Side-chain requirements for a minibinder against the repressor YtrA

The binding site on YtrA, an HTH-type transcriptional repressor from Eubacteriales, posed a problem of mixed chemistry. Its helices displayed leucines, isoleucines and valines among arginines and acidic residues, so a binder had to cover nonpolar surface while accommodating charges of both signs. Binding effects were assessed by computer, and every structure and outcome below was calculated rather than measured.

Target sequence: MPYHFNDTQPIYLQIIRLIKLNIVSGRWLPGERAPAVRELAVQYGVNPNTVQRSLSELEREGLMYSERTSGRFITKDAKQIQTVRDQMAQEYILQFVKNMLELGYHPQQIVTILEEEVEKSHEQ

Starting binder sequence: NLFDFFGLASNEDERELMIEKIREFARRARDYFEKNGESMSEEEQEKVLYQFAEDFAQSLMEAFRAMENQ

Predicted structure:
């Protein structure tokens, strides 16, 4: 099934996030060949130019590299992968807190909601 | 939101560690606010919550690295 992207954020940023998760979690291994632009475009149900933009940005961040006739590969740089993973963990948690505060929740309510969400995830 | 956070885990052991660390974060924050919250402004509580969240993220990543390095 094609992936369903939300309408509130640019699609290429959502693709970057999905691919970063695959890389930092090890679902795509260091040195492994990434799927071709066309394959990802079909998988995500998006324009190939959007995928190309996403992959180019991942290269700029040091998470992928290109070999001329062979395609794109996951970086072998374990330190860079860890750096990005650290950044993502911090961003997710801090953004969660920020979003809840912007919705008007008090800090004590946010803690309670977090506990409830964690327990729902654990039960499944 | 929180679903994406669990996507950082590469296996079930890391996922369980994430759950444990989040529970610890929530418990510490709740205990702190129960003890001190009545004497704190909302702005002060927000600052403390952000500090707990930063400490949690750092602690989690250190734990992940310990698992990866054996």

The starting binder, a 70-residue minibinder with three helices, served as the first lead. Each candidate was made from the current lead and compared with it.

Once D4->S was made, the binder was predicted to grip the target about as tightly as the current lead did. In the first helix, serine lay against target Y92 as aspartate had, suggesting that this contact needed no charge. The replacement was not kept.

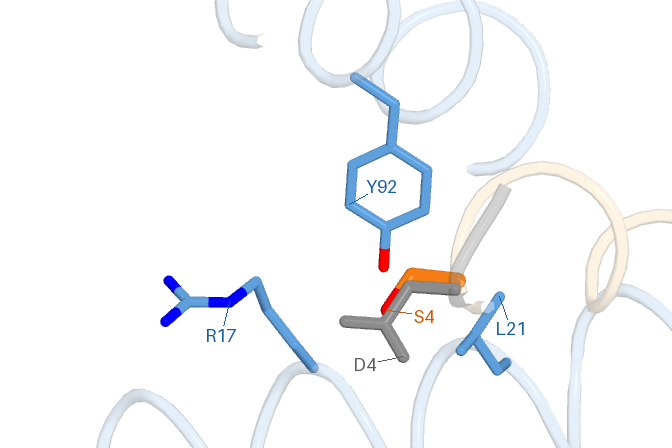
D4->S near target R17, L21 and Y92, with the old side chain gray, the new one orange and target residues blue. Each close-up shows one of several predicted models, with close polar atoms joined by dashes; the text counts only contacts that most of the models share.

With L2->P, L8->Y, F33->Y and E46->N, the binder appeared in the model to bind less tightly, and the set was dropped. In the first helix, proline left target L114 and E117 for F96, and Y8 lacked the leucine's contact with target Y92. Binder Y33 preserved the packing on target P107 and Q108, but N46 no longer reached P107, and hydrogen bonds to target H106 and Q108 disappeared. The losses could not be assigned to one replacement.

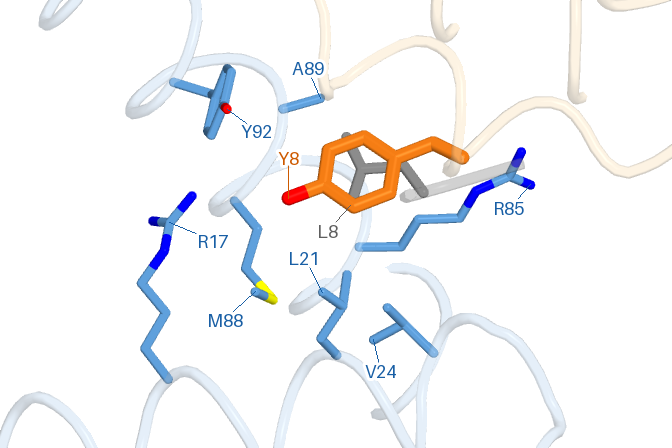
L8->Y among target L21, R85, M88, A89 and Y92.

For E14->W with R65->L, predicted binding was far lower, and the pair was discarded. Binder E14, in the second helix, had formed a salt bridge with target R85, and R65, in the third, one with target D86. Neither new side chain could pair with a charge, which may explain the result, although the complex could not be modelled reliably enough to tell.

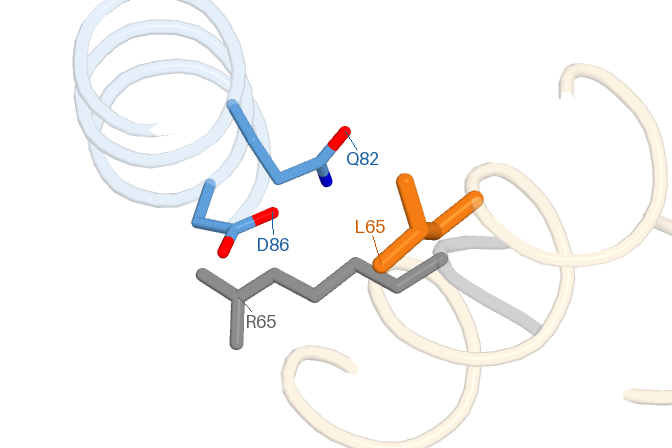
R65->L beside target Q82 and D86.

The next candidate carried D4->W, R15->H, Q45->S and E46->L. What followed for predicted binding was severe impairment, so the current lead stood. Tryptophan added contacts with target L18 and L21, but H15 lost the arginine's hydrogen bond to the backbone of target S121. In the third helix, S45 gave up a hydrogen bond to target Q108, and L46 fell short of target P107. The added nonpolar contact evidently did not offset the combined cost.

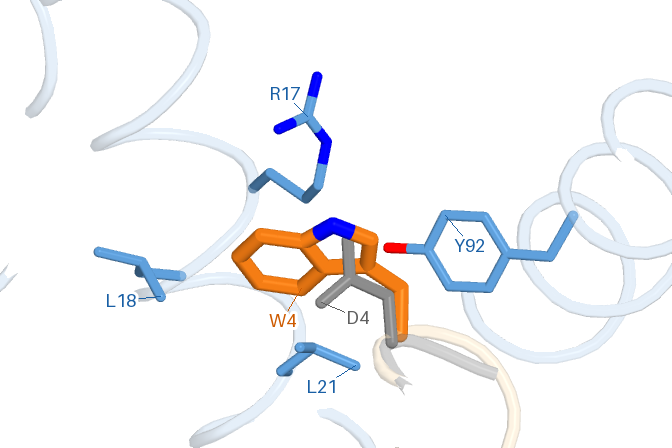
D4->W near target R17, L18, L21 and Y92.

Once G7->E and S10->R were made, the binder was expected to grip more tightly, and this candidate became the current lead. Glycine had offered target R27 only a backbone hydrogen bond, whereas glutamate formed a salt bridge. In the adjoining loop, R10 retained the serine's contact with target S25 and extended along target R85, despite their like charges. Either replacement, or both, could have supplied the gain.

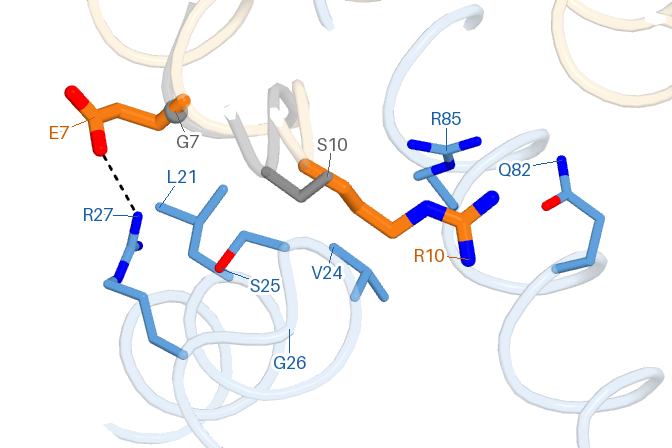
G7->E and S10->R near target S25, R27 and R85.

With E16->Q, the binder appeared by calculation to bind just as tightly. Both glutamate and its amide only grazed target H122 from the second helix, so the charge probably mattered little. E16 was retained.

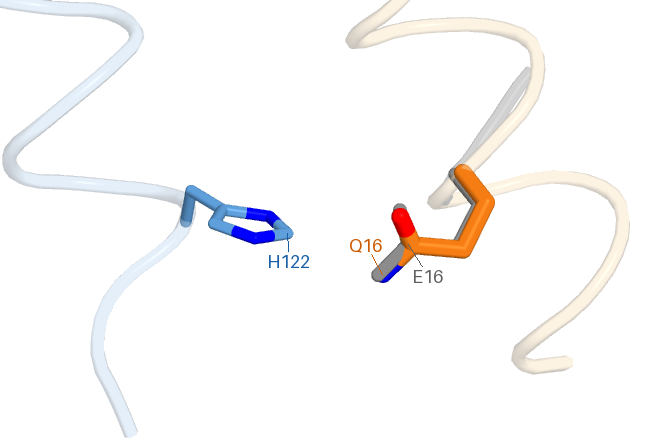
E16->Q beside target H122.

For R10->M, computed binding was far lower, and R10 stayed. Methionine lost the packing on target S25 and merely brushed R85 and A89. The binder's first helix also rearranged its contacts, with L2 leaving target L114 and F6 leaving target S121. Relieving the like-charge approach was thus no help; the long, polar arginine may have steadied the loop and the helix before it.

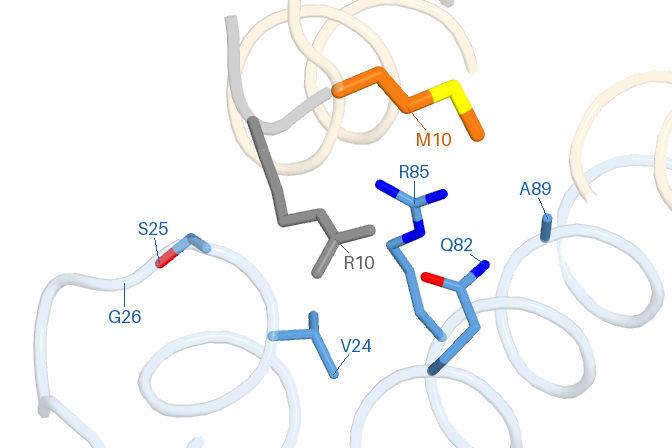
R10->M near target S25, R85 and A89.

The binder was then changed by M61->A. Predicted binding was enhanced, and this became the current lead. Alanine, in the third helix, touched target D86 as methionine had, while binder A53 gained contact with target I93. Removing a bulky nonpolar group beside an acid may have let the helix settle closer.

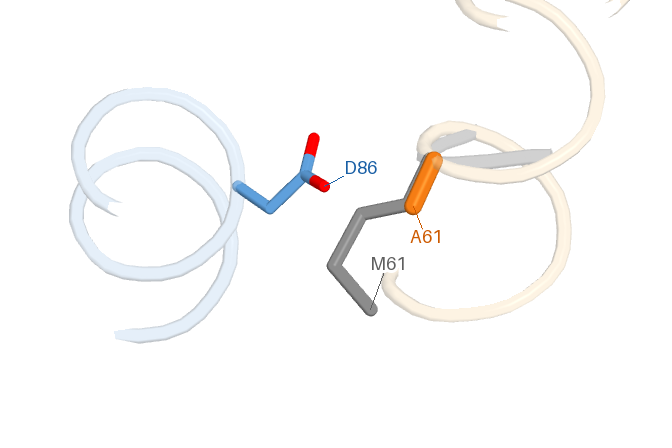
M61->A beside target D86.

Once I19->L and L49->F were made, the modelled grip was about as tight as before, and neither was adopted. In the second helix, L19 kept target V118 but exchanged H122 for S121. In the third, the larger F49 added target V111 to the leucine's partners, V97, P107 and I110. Binder L2 meanwhile lost target L114 and E117, so gains and losses may have cancelled.

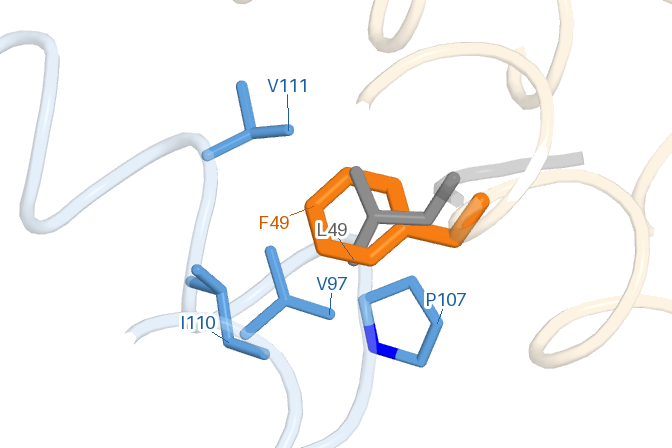
L49->F among target V97, P107, I110 and V111.

With D4->S, L49->F, F56->W and A63->G, the binder appeared in the model to bind more tightly, and all four entered the current lead. S4 gave up the aspartate's contact with target Y92 and the salt bridge it had by then formed with target R17, while position 63 had no lasting contact before or after. F49 again reached target V111, and W56, in the third helix, spanned target I93 and L114 where phenylalanine had met only I93. Wider nonpolar coverage was a plausible cause, although no replacement was isolated here.

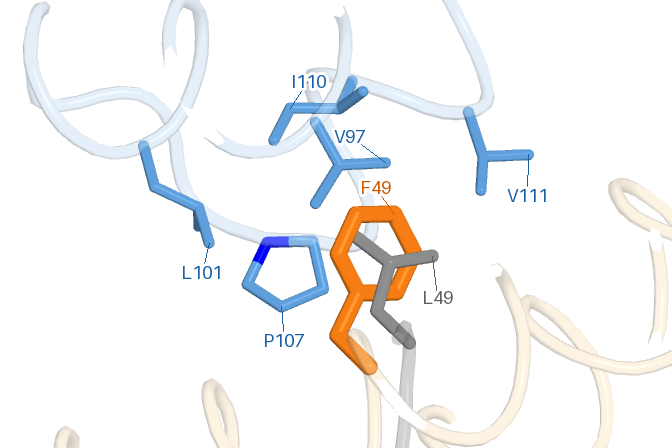
L49->F near target V97, L101, P107, I110 and V111.

For N1->I, A26->W, R30->L and Y50->V together, predicted binding was far lower, and the current lead was unchanged. At the binder's N-terminus, I1 met target E117 and lost a backbone hydrogen bond to target Y92. In the second helix, W26 touched target V111 instead of E115, and L30 forfeited both the salt bridge to E115 and a hydrogen bond to target T112. V50 scarcely reached the surface that tyrosine had covered. Stripping polar partners from the target was a likely, though unseparated, cost.

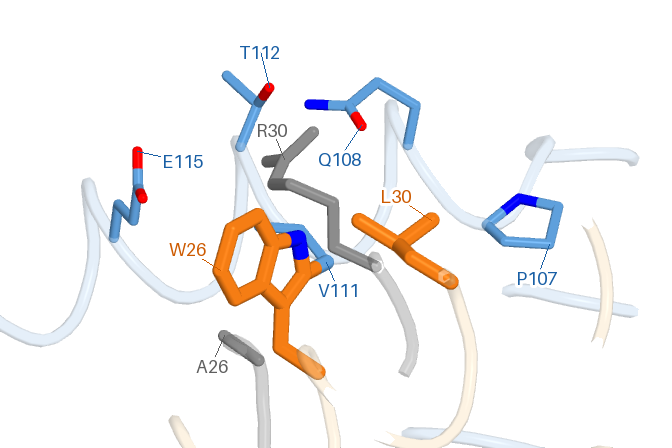
A26->W and R30->L near target V111, T112 and E115.

Another candidate combined L2->R and F49->I. No net effect on binding was predicted, and it was set aside. R2 abandoned the leucine's packing on target L114, E117 and V118 and its backbone hydrogen bond to Y92, while I49 kept target P107 and I110 but lost V97 and V111. The contacts did not explain why these losses were tolerated.

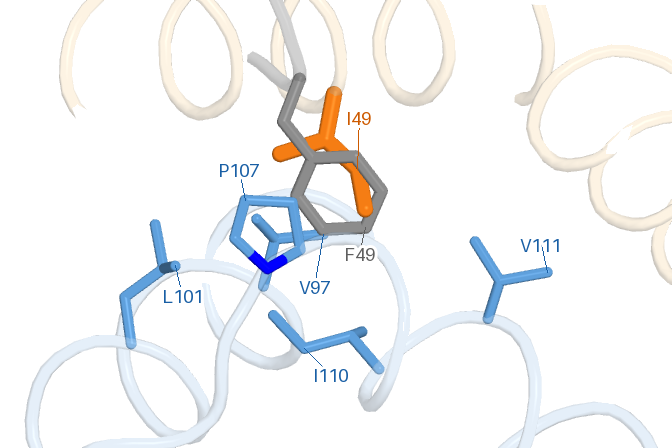
F49->I near target V97, P107, I110 and V111.

Once L8->I was made, the binder was expected to hold about as tightly as the current lead, which was retained. Isoleucine traded target L21 and M88 for V24, keeping A89 and the backbone hydrogen bond to R85. This hollow apparently accepted either aliphatic shape.

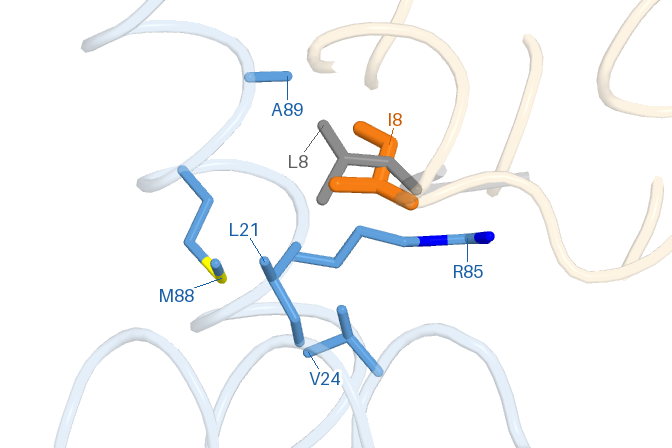
L8->I among target L21, V24, R85, M88 and A89.

With W56->Y, the binder appeared by calculation to bind far less tightly, so W56 stayed. Like the original phenylalanine, tyrosine reached target I93 but not L114, and binder I22 also lost L114, while L2 lost target V118. The larger indole probably completed a nonpolar cluster that a single ring could not, and a hydroxyl may have been unwelcome there.

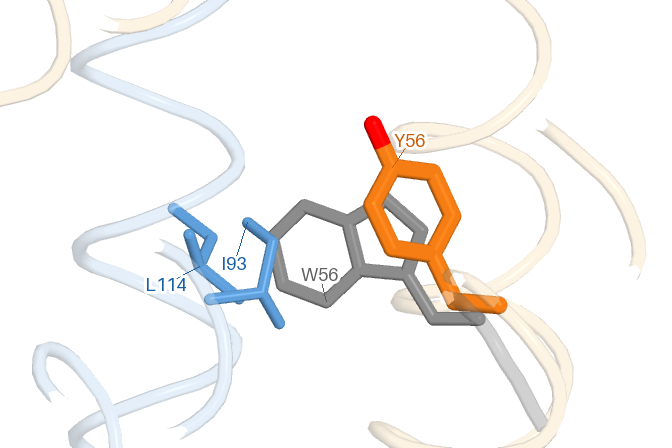
W56->Y beside target I93 and L114.

For E34->D, predicted binding was steady, and the replacement was not kept. In the second helix, aspartate formed a hydrogen bond with target Q108, which glutamate had only skimmed. The salt bridge from binder E7 to target R27 was lost, possibly offsetting any benefit.

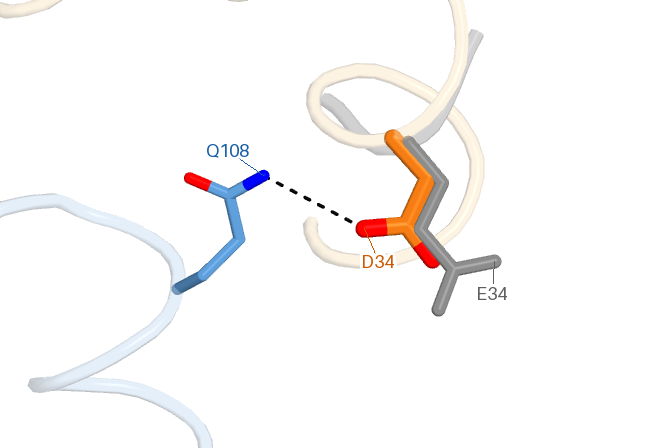
E34->D beside target Q108.

The binder was next changed by E34->D with F49->L. What followed was no net change in computed binding, and the current lead remained. This time D34 made no persistent contact, casting doubt on its earlier hydrogen bond. L49 released target V111, which binder A29 picked up, suggesting that the aromatic ring was dispensable.

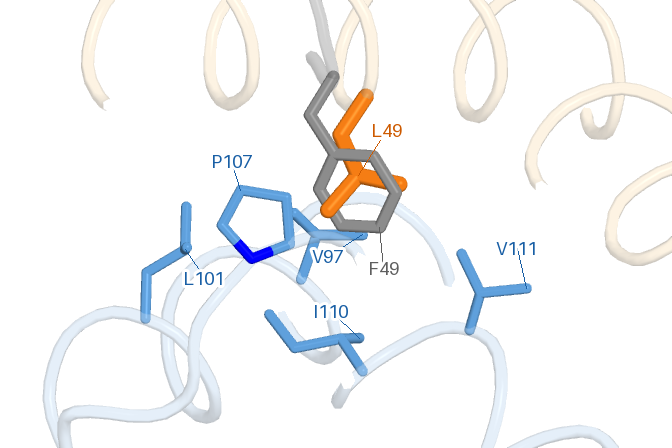
F49->L near target V97, P107, I110 and V111.

Once R15->D was made, the predicted grip was about as tight as that of the current lead, which kept R15. The arginine by now only brushed target S121 and H122, and aspartate made no stable contact. Even charge reversal seemed harmless at this edge.

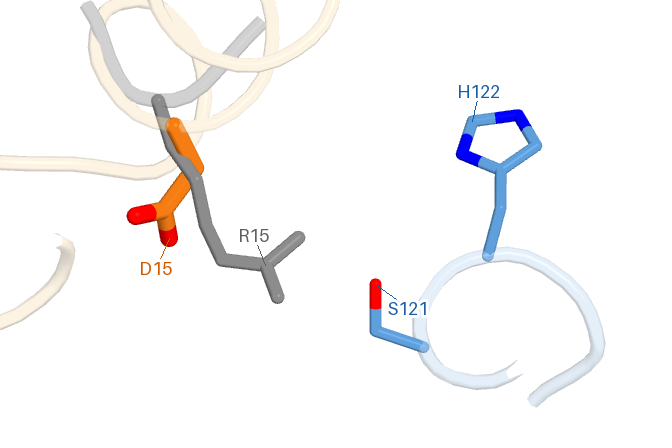
R15->D near target S121 and H122.

With Y50->N, the binder appeared in the model to bind just as tightly, and Y50 was retained. Tyrosine had rested on target V97, K98 and L101, whereas asparagine hardly met V97 and L101. That packing seemed to contribute little, so the earlier Y50->V was unlikely to have caused its candidate's decline alone.

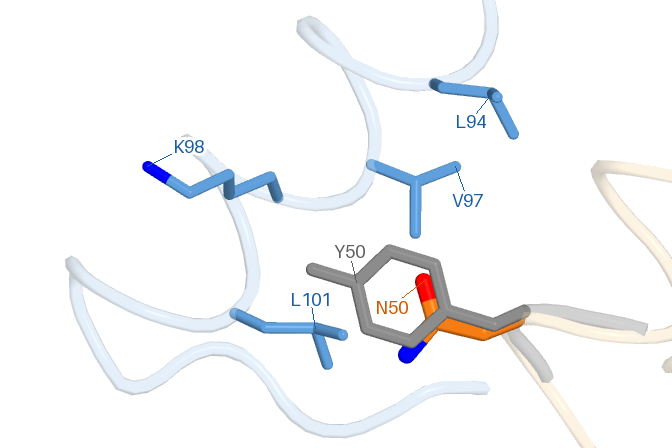
Y50->N near target V97, K98 and L101.

The best design overall therefore carried D4->S, G7->E, S10->R, L49->F, F56->W, M61->A and A63->G. It was predicted to bind far better than the starting binder, and its interface was modelled with confidence.

Final binder sequence: NLFSFFELARNEDERELMIEKIREFARRARDYFEKNGESMSEEEQEKVFYQFAEDWAQSLAEGFRAMENQ

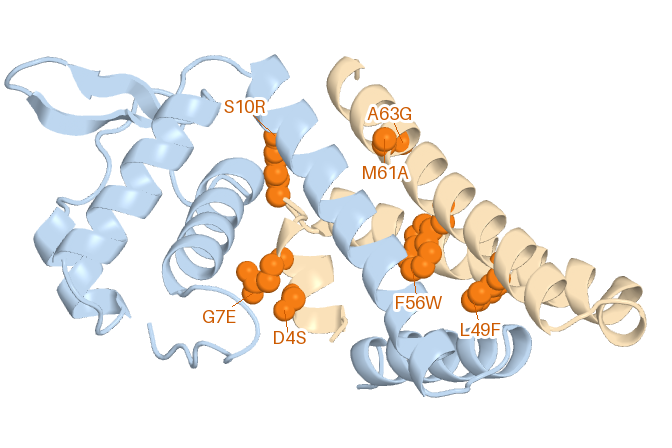
The final complex, with the target pale blue, the binder pale orange and side chains that differ from the start as orange spheres.

Taken together, the predictions favored a nonpolar center bordered by well-placed polar groups. The clearest preferences were tryptophan at binder position 56, spanning target I93 and L114, arginine at 10, along target S25 and R85, and a small alanine at 61, facing target D86. Binder F5, I22 and F25 also covered the nonpolar center but were never varied. Leucine or isoleucine served at position 8, and leucine, isoleucine or phenylalanine at 49, against target P107 and I110.

Around this center, the favored designs paired binder E7 with target R27, E14 with target R85, R30 with target E115 and R65 with target D86, although these positions were only changed in combinations. Binder positions 4, 15, 16, 34 and 50 tolerated the small or polar alternatives that were tried singly. The predictions argued against tyrosine at 56, methionine at 10 or 61, and combinations that exchanged the salt bridges at 14, 30 or 65 for nonpolar side chains.